User: The target is the bacterial toxin RelG: MSYTLIYSEQSLRQLKKLDKAVSTRIRKYLRKIESLEEPRYRGKALSQNLRGFWRYRVGDYRILCEIDDNKLIIVAIDIEHRKKIYKK
The starting nanobody is: EVQLVESGGGVVQPGGSLRLSCAASGFTVSEYLMYWYRQAAGIERELIARISQFGIKQYVDSVKGRFTISRDNSENTMYLQMNSLRAEDTGLYYCAKTPSPTSYTDDDLIWGQGTLVTVSS
How does it sit on the target?

Advisor: The prediction cannot place it on RelG with any confidence. All structures and outcomes here are computed, and none has been tested experimentally. Residues are numbered sequentially along each chain, not by an antibody scheme.

User: Is R50K+S52T likely to make the binder stickier toward RelG?

Advisor: No, it is predicted to be less sticky. These CDR2 mutations keep a positive charge at 50 and a hydroxyl at 52. Neither design docks convincingly, so contacts cannot explain the decline. The starting design remains the parent sequence, the one to build on.

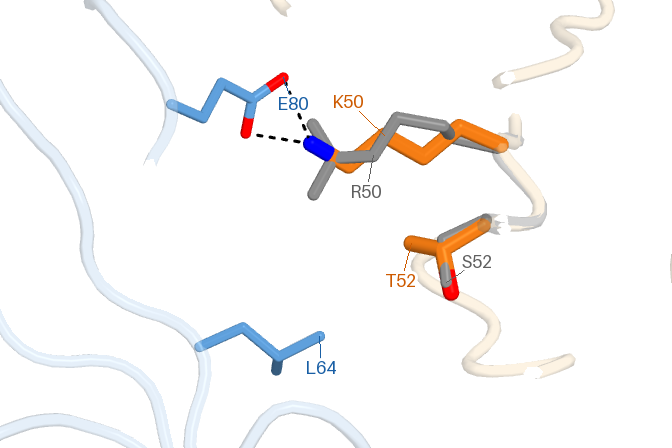
R50K+S52T is shown with the old binder overlaid on the new pose, old side chains gray, new ones orange, and target Leu64 and Glu80 blue. Dashes in these pictures mark polar contacts in a single prediction; only those that persist from model to model count as bonds in the text.

User: How does L33I+D106E look for binding?

Advisor: Promising: predicted binding improves, and this becomes the parent sequence. A defined pose appears, with Glu106 in CDR3 forming a salt bridge to target Arg51 and a backbone-to-backbone hydrogen bond with target Asn49. Ile33 in CDR1 only grazes target Phe53. Glutamate's extra reach may help, though this variant cannot separate the mutations.

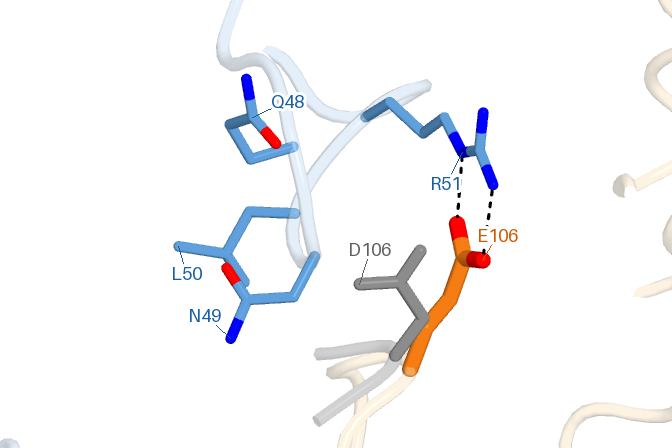
D106E is shown with target Gln48, Asn49, Leu50 and Arg51.

User: Would swapping the parent sequence for the I56R variant improve our hit?

Advisor: No, a large predicted setback. Ile56 in CDR2 rests against target Glu66, Asp68 and Ile73, and with arginine no reliable pose remains. The nearby acids might seem to invite a positive charge, but the site apparently prefers compact, nonpolar packing.

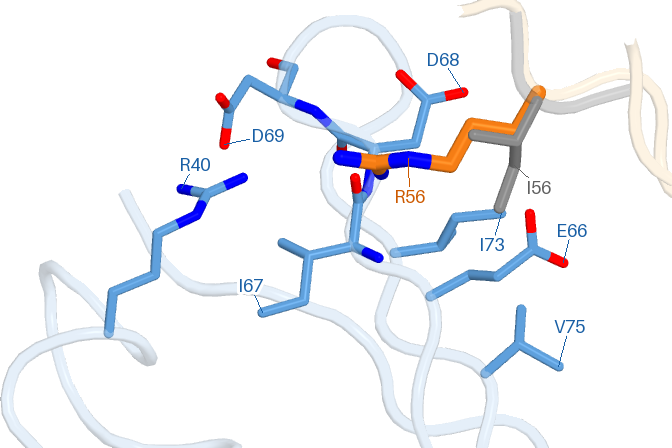
I56R is overlaid on the parent pose near target Glu66, Asp68 and Ile73.

User: Is I56F+Y104F likely to make the binder stickier?

Advisor: No, it is expected to be far less sticky, and its placement becomes uncertain. Tyr104 in CDR3 nestles among target Leu50, Phe53, Leu64 and Ile77 and hydrogen-bonds to target Asp78. Phenylalanine removes its hydroxyl, while at binder position 56 it adds bulk. Either could be responsible.

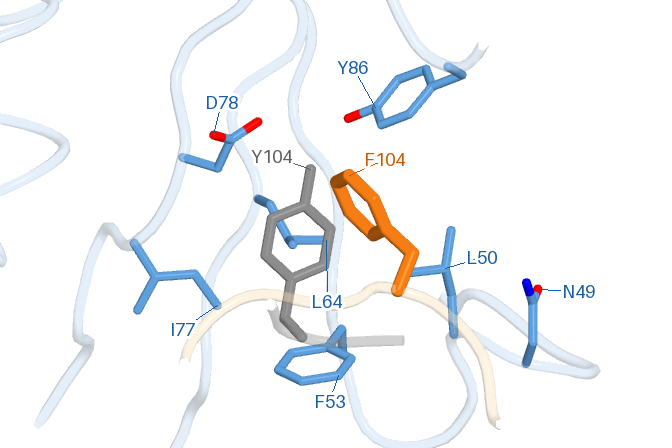
Y104F is overlaid on the parent pose among target Leu50, Phe53, Leu64, Ile77 and Asp78.

User: How does F54W look for binding?

Advisor: Unremarkable, with predicted binding about unchanged. Like Phe54 in CDR2, tryptophan lies against target Ser8 and Val75 and keeps a backbone hydrogen bond to target Lys71. The larger ring seems to fit without adding anything, so Phe54 stays.

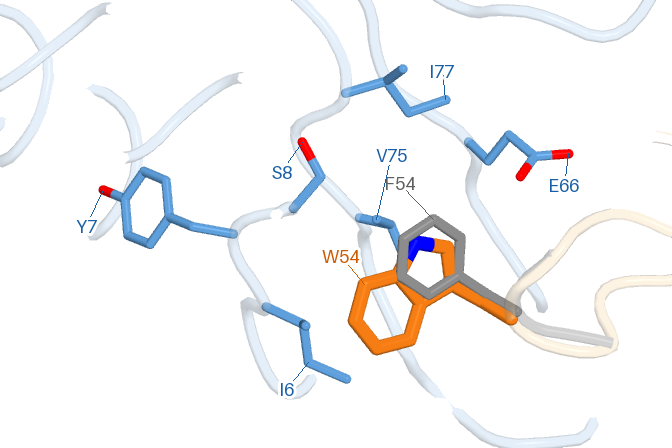
F54W is shown near target Ile6, Ser8 and Val75.

User: Would moving to I56R+T102R improve our hit?

Advisor: No, the prediction is a major setback. In the parent sequence, Thr102 in CDR3 touches target Gln10 and Ile56 covers the patch around target Ile73, whereas the variant has no dependable pose. I56R already does this alone, so we learn little about T102R.

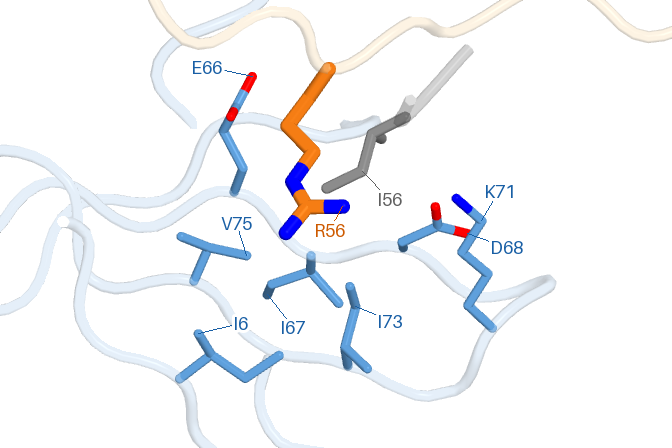
I56R is shown with target Glu66, Asp68, Lys71 and Ile73.

User: Is Q58E+E106D likely to make it stickier?

Advisor: No, it is modelled as much less sticky, with no settled pose. Gln58 in CDR2 hydrogen-bonds to the backbone of target Gly52, and glutamate cannot donate such a bond. Shortening binder Glu106 may also pull its charge away from target Arg51. Both could contribute.

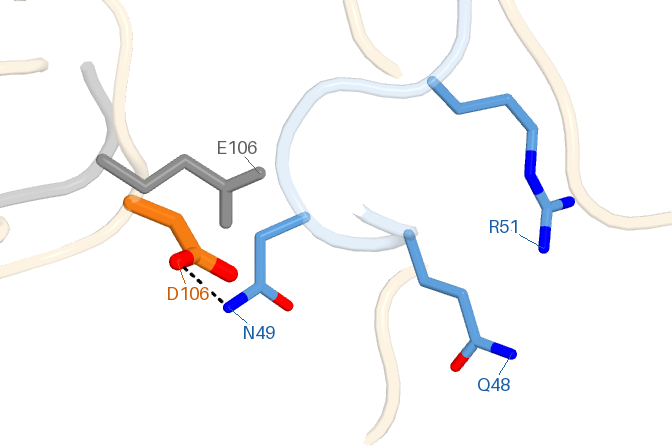
E106D is shown with target Gln48, Asn49 and Arg51.

User: How does I33L look?

Advisor: Unremarkable: computed binding is about the same. Leucine meets target Phe53 more fully than isoleucine does, to no evident benefit, so Ile33 stays. This variant differs from the starting design only by D106E, which points to Glu106 as the source of the earlier gain.

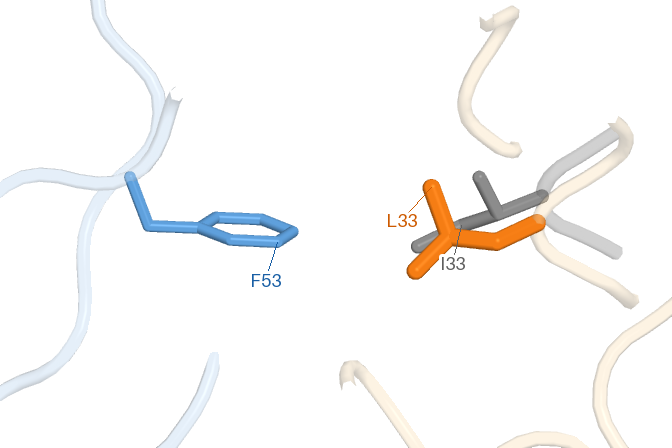
I33L is shown beside target Phe53.

User: Would swapping the parent sequence for G55N+T105Y improve our hit?

Advisor: No, it is predicted to be a lateral change. Gly55 in CDR2 just brushes target Lys71, while asparagine there makes a backbone hydrogen bond to it. In CDR3, Tyr105 leans on target Asn49 and Leu50, as threonine does. The larger side chains seem tolerated, but neither is kept.

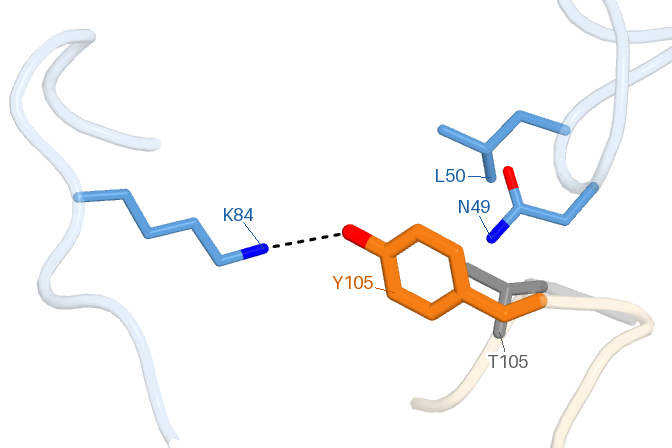
T105Y is shown with target Asn49, Leu50 and Lys84.

User: Is Y104L likely to make the binder stickier?

Advisor: No, predicted stickiness drops sharply, and the pose becomes unreliable. Leucine is hydrophobic, like the pocket around target Leu50, Leu64 and Ile77, but lacks tyrosine's broad ring and a hydroxyl for target Asp78. Hydrophobicity alone appears insufficient.

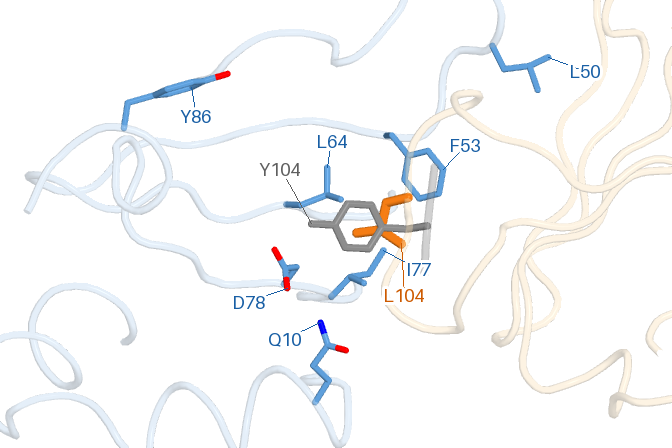
Y104L is shown among target Leu50, Phe53, Leu64, Ile77 and Asp78.

User: How does S52T+E106R look for binding?

Advisor: Poor; modelled binding deteriorates. Binder Thr52 keeps serine's hydrogen bond to target Glu66 and adds packing there. Binder Arg106 retains the backbone bond with target Asn49 and reaches the backbone of target Gln48, but the salt bridge to target Arg51 disappears, as does framework Leu47's contact with that residue. Placing like charges together is a plausible cause, though S52T may contribute.

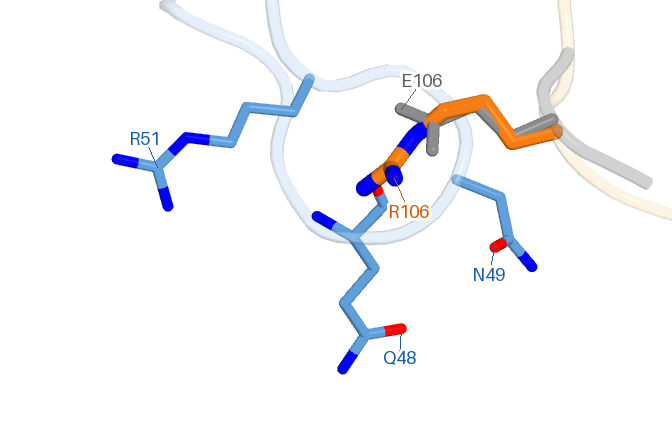
E106R is shown with target Gln48, Asn49 and Arg51.

User: Would adopting Y104H improve our hit?

Advisor: No, a severe setback is expected, and the binder no longer docks convincingly. Histidine is aromatic and can hydrogen-bond, but it is smaller and more polar than tyrosine. It probably cannot both fill the pocket and reach target Asp78.

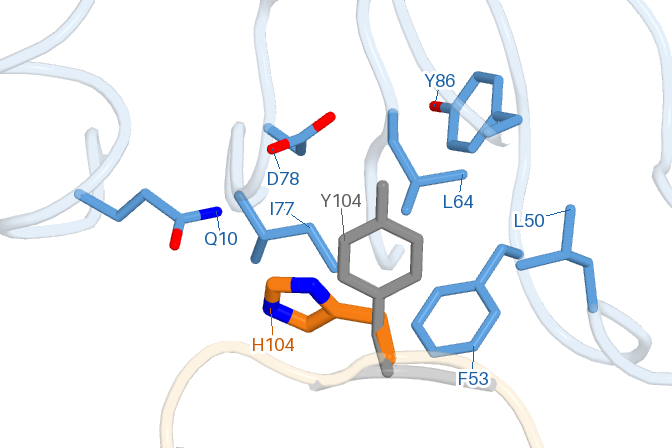
Y104H is overlaid on the parent pose among target Leu50, Leu64, Ile77 and Asp78.

User: Is Q58H likely to make the binder stickier?

Advisor: Yes, it is predicted to be stickier, and it becomes the parent sequence. Binder His58 still lies against target Gly52 but gives up glutamine's hydrogen bond, and binder Tyr104 loses its contact with target Phe53. A flat ring may suit the exposed backbone at a glycine, but the contacts don't explain the gain.

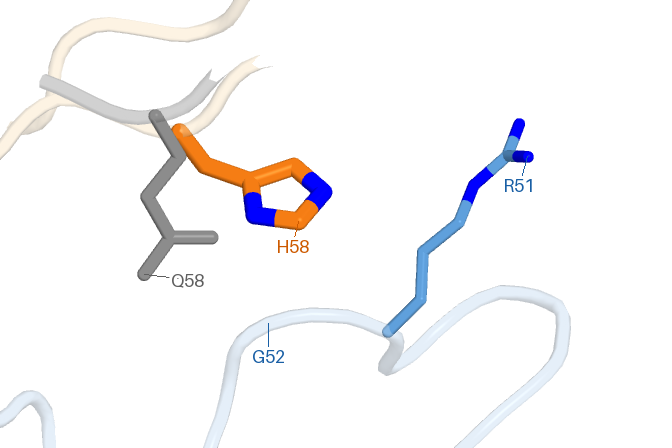
Q58H is shown beside target Arg51 and Gly52.

User: How does T102D look for binding?

Advisor: Very promising: predicted binding improves greatly, and the mutation joins the parent sequence. Binder Asp102 keeps the contact with target Gln10 and adds a salt bridge to Arg13 in the same helical stretch. Binder Ser103 now hydrogen-bonds to the backbone of target Lys88, while binder Tyr104 gains packing against target Tyr86 and a backbone bond with target Lys87. The charge pair may anchor CDR3 so that it also engages RelG's C-terminal tail.

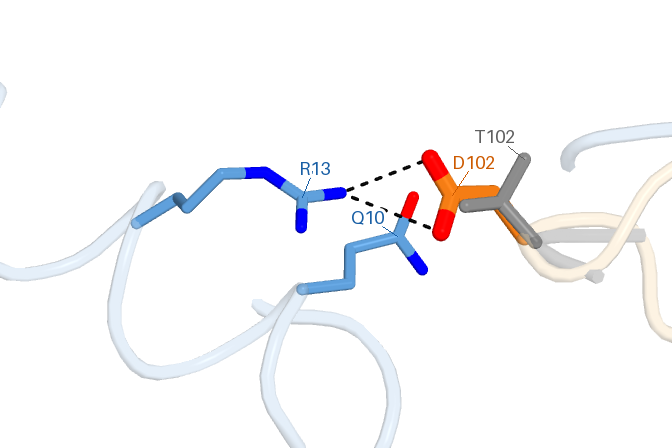
T102D is shown with target Gln10 and Arg13.

User: Would swapping the parent sequence for I56K+D107E improve our hit?

Advisor: No, a large computed setback, leaving no trustworthy pose. Asp107 in CDR3 hydrogen-bonds to target Asn49 and touches target Lys88, and lengthening it could disturb that fit. Lysine at binder position 56 echoes the arginine result, again suggesting lost packing near target Ile73, though its effect isn't isolated here.

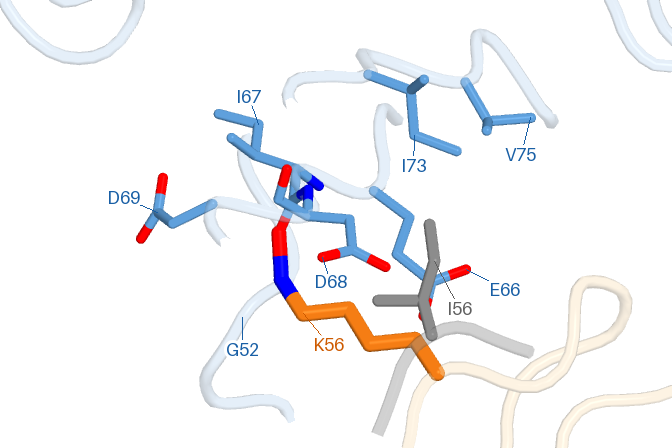
I56K is shown near target Glu66, Asp68 and Ile73.

User: Is I33D+Y104N likely to make it stickier?

Advisor: No, it is expected to be far less sticky, and it cannot be placed reliably. Asparagine is probably too small and polar to replace binder Tyr104 between the target's pocket and tail. I33D also puts a charge near target Phe53, but the other Tyr104 variants suggest that losing tyrosine could be enough.

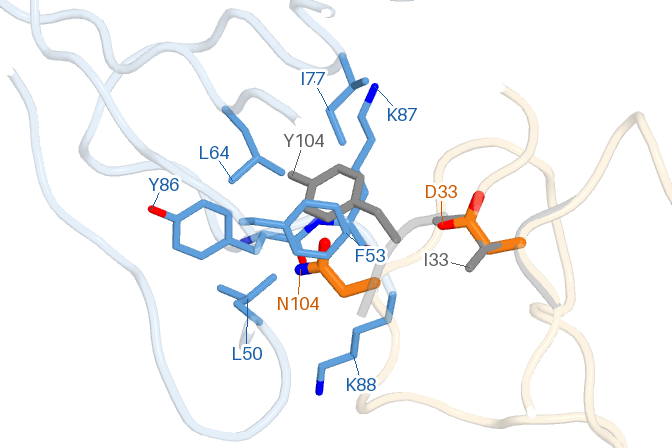
I33D+Y104N is overlaid on the parent pose near target Leu50, Phe53, Leu64, Tyr86 and Lys87.

User: How does F54H+E106D look for binding?

Advisor: Very poor; predicted binding deteriorates steeply, although a pose survives. Binder His54 still touches target Val75 but loses target Ser8 and Lys71. Binder Asp106 touches target Asn49 without the backbone bond or the salt bridge to target Arg51. Binder Leu47 also leaves that arginine, and binder Tyr104 loses its hydrogen bonding to target Lys87. The loosening could stem from either mutation or both.

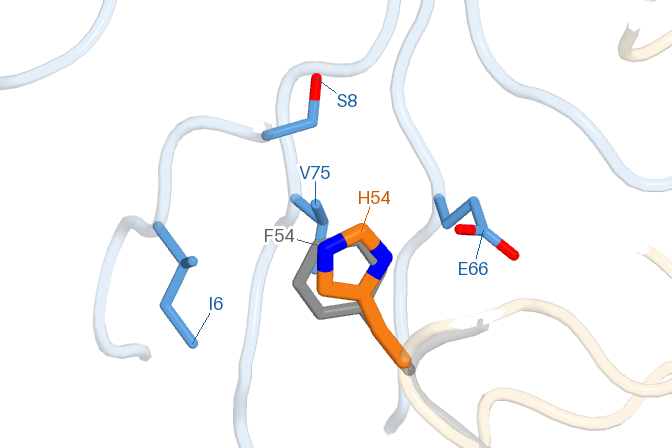
F54H is shown with target Ile6, Ser8, Glu66 and Val75.

User: Which design comes out best overall?

Advisor: The one carrying L33I+Q58H+T102D+D106E, which has a confidently modelled interface and is predicted to bind far better than the start.

Its sequence is: EVQLVESGGGVVQPGGSLRLSCAASGFTVSEYIMYWYRQAAGIERELIARISQFGIKHYVDSVKGRFTISRDNSENTMYLQMNSLRAEDTGLYYCAKTPSPDSYTEDDLIWGQGTLVTVSS

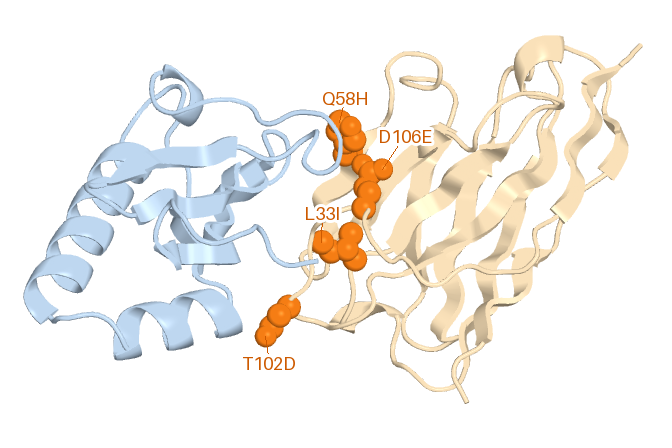
The final complex shows RelG in pale blue and the binder in pale orange, with side chains that differ from the start as orange spheres.

User: What does RelG want from a binder?

Advisor: The predictions favor a CDR3 with a tyrosine flanked by acids. Binder Tyr104 fills the pocket formed by target Leu50, Leu64 and Ile77, hydrogen-bonds to target Asp78 and helps hold the tail. Binder Asp102 pairs with target Arg13, and binder Glu106 with target Arg51, where glutamate's length appears to matter.

In CDR2, they favor a large aromatic at 54, either phenylalanine or tryptophan, compact nonpolar isoleucine at 56, and histidine over glutamine at 58. Binder positions 33, 55 and 105 seem to allow some variation.

They argue against replacing Tyr104, shortening Glu106 or reversing its charge, and putting a long, positive side chain at binder position 56, however inviting the neighboring target acids look.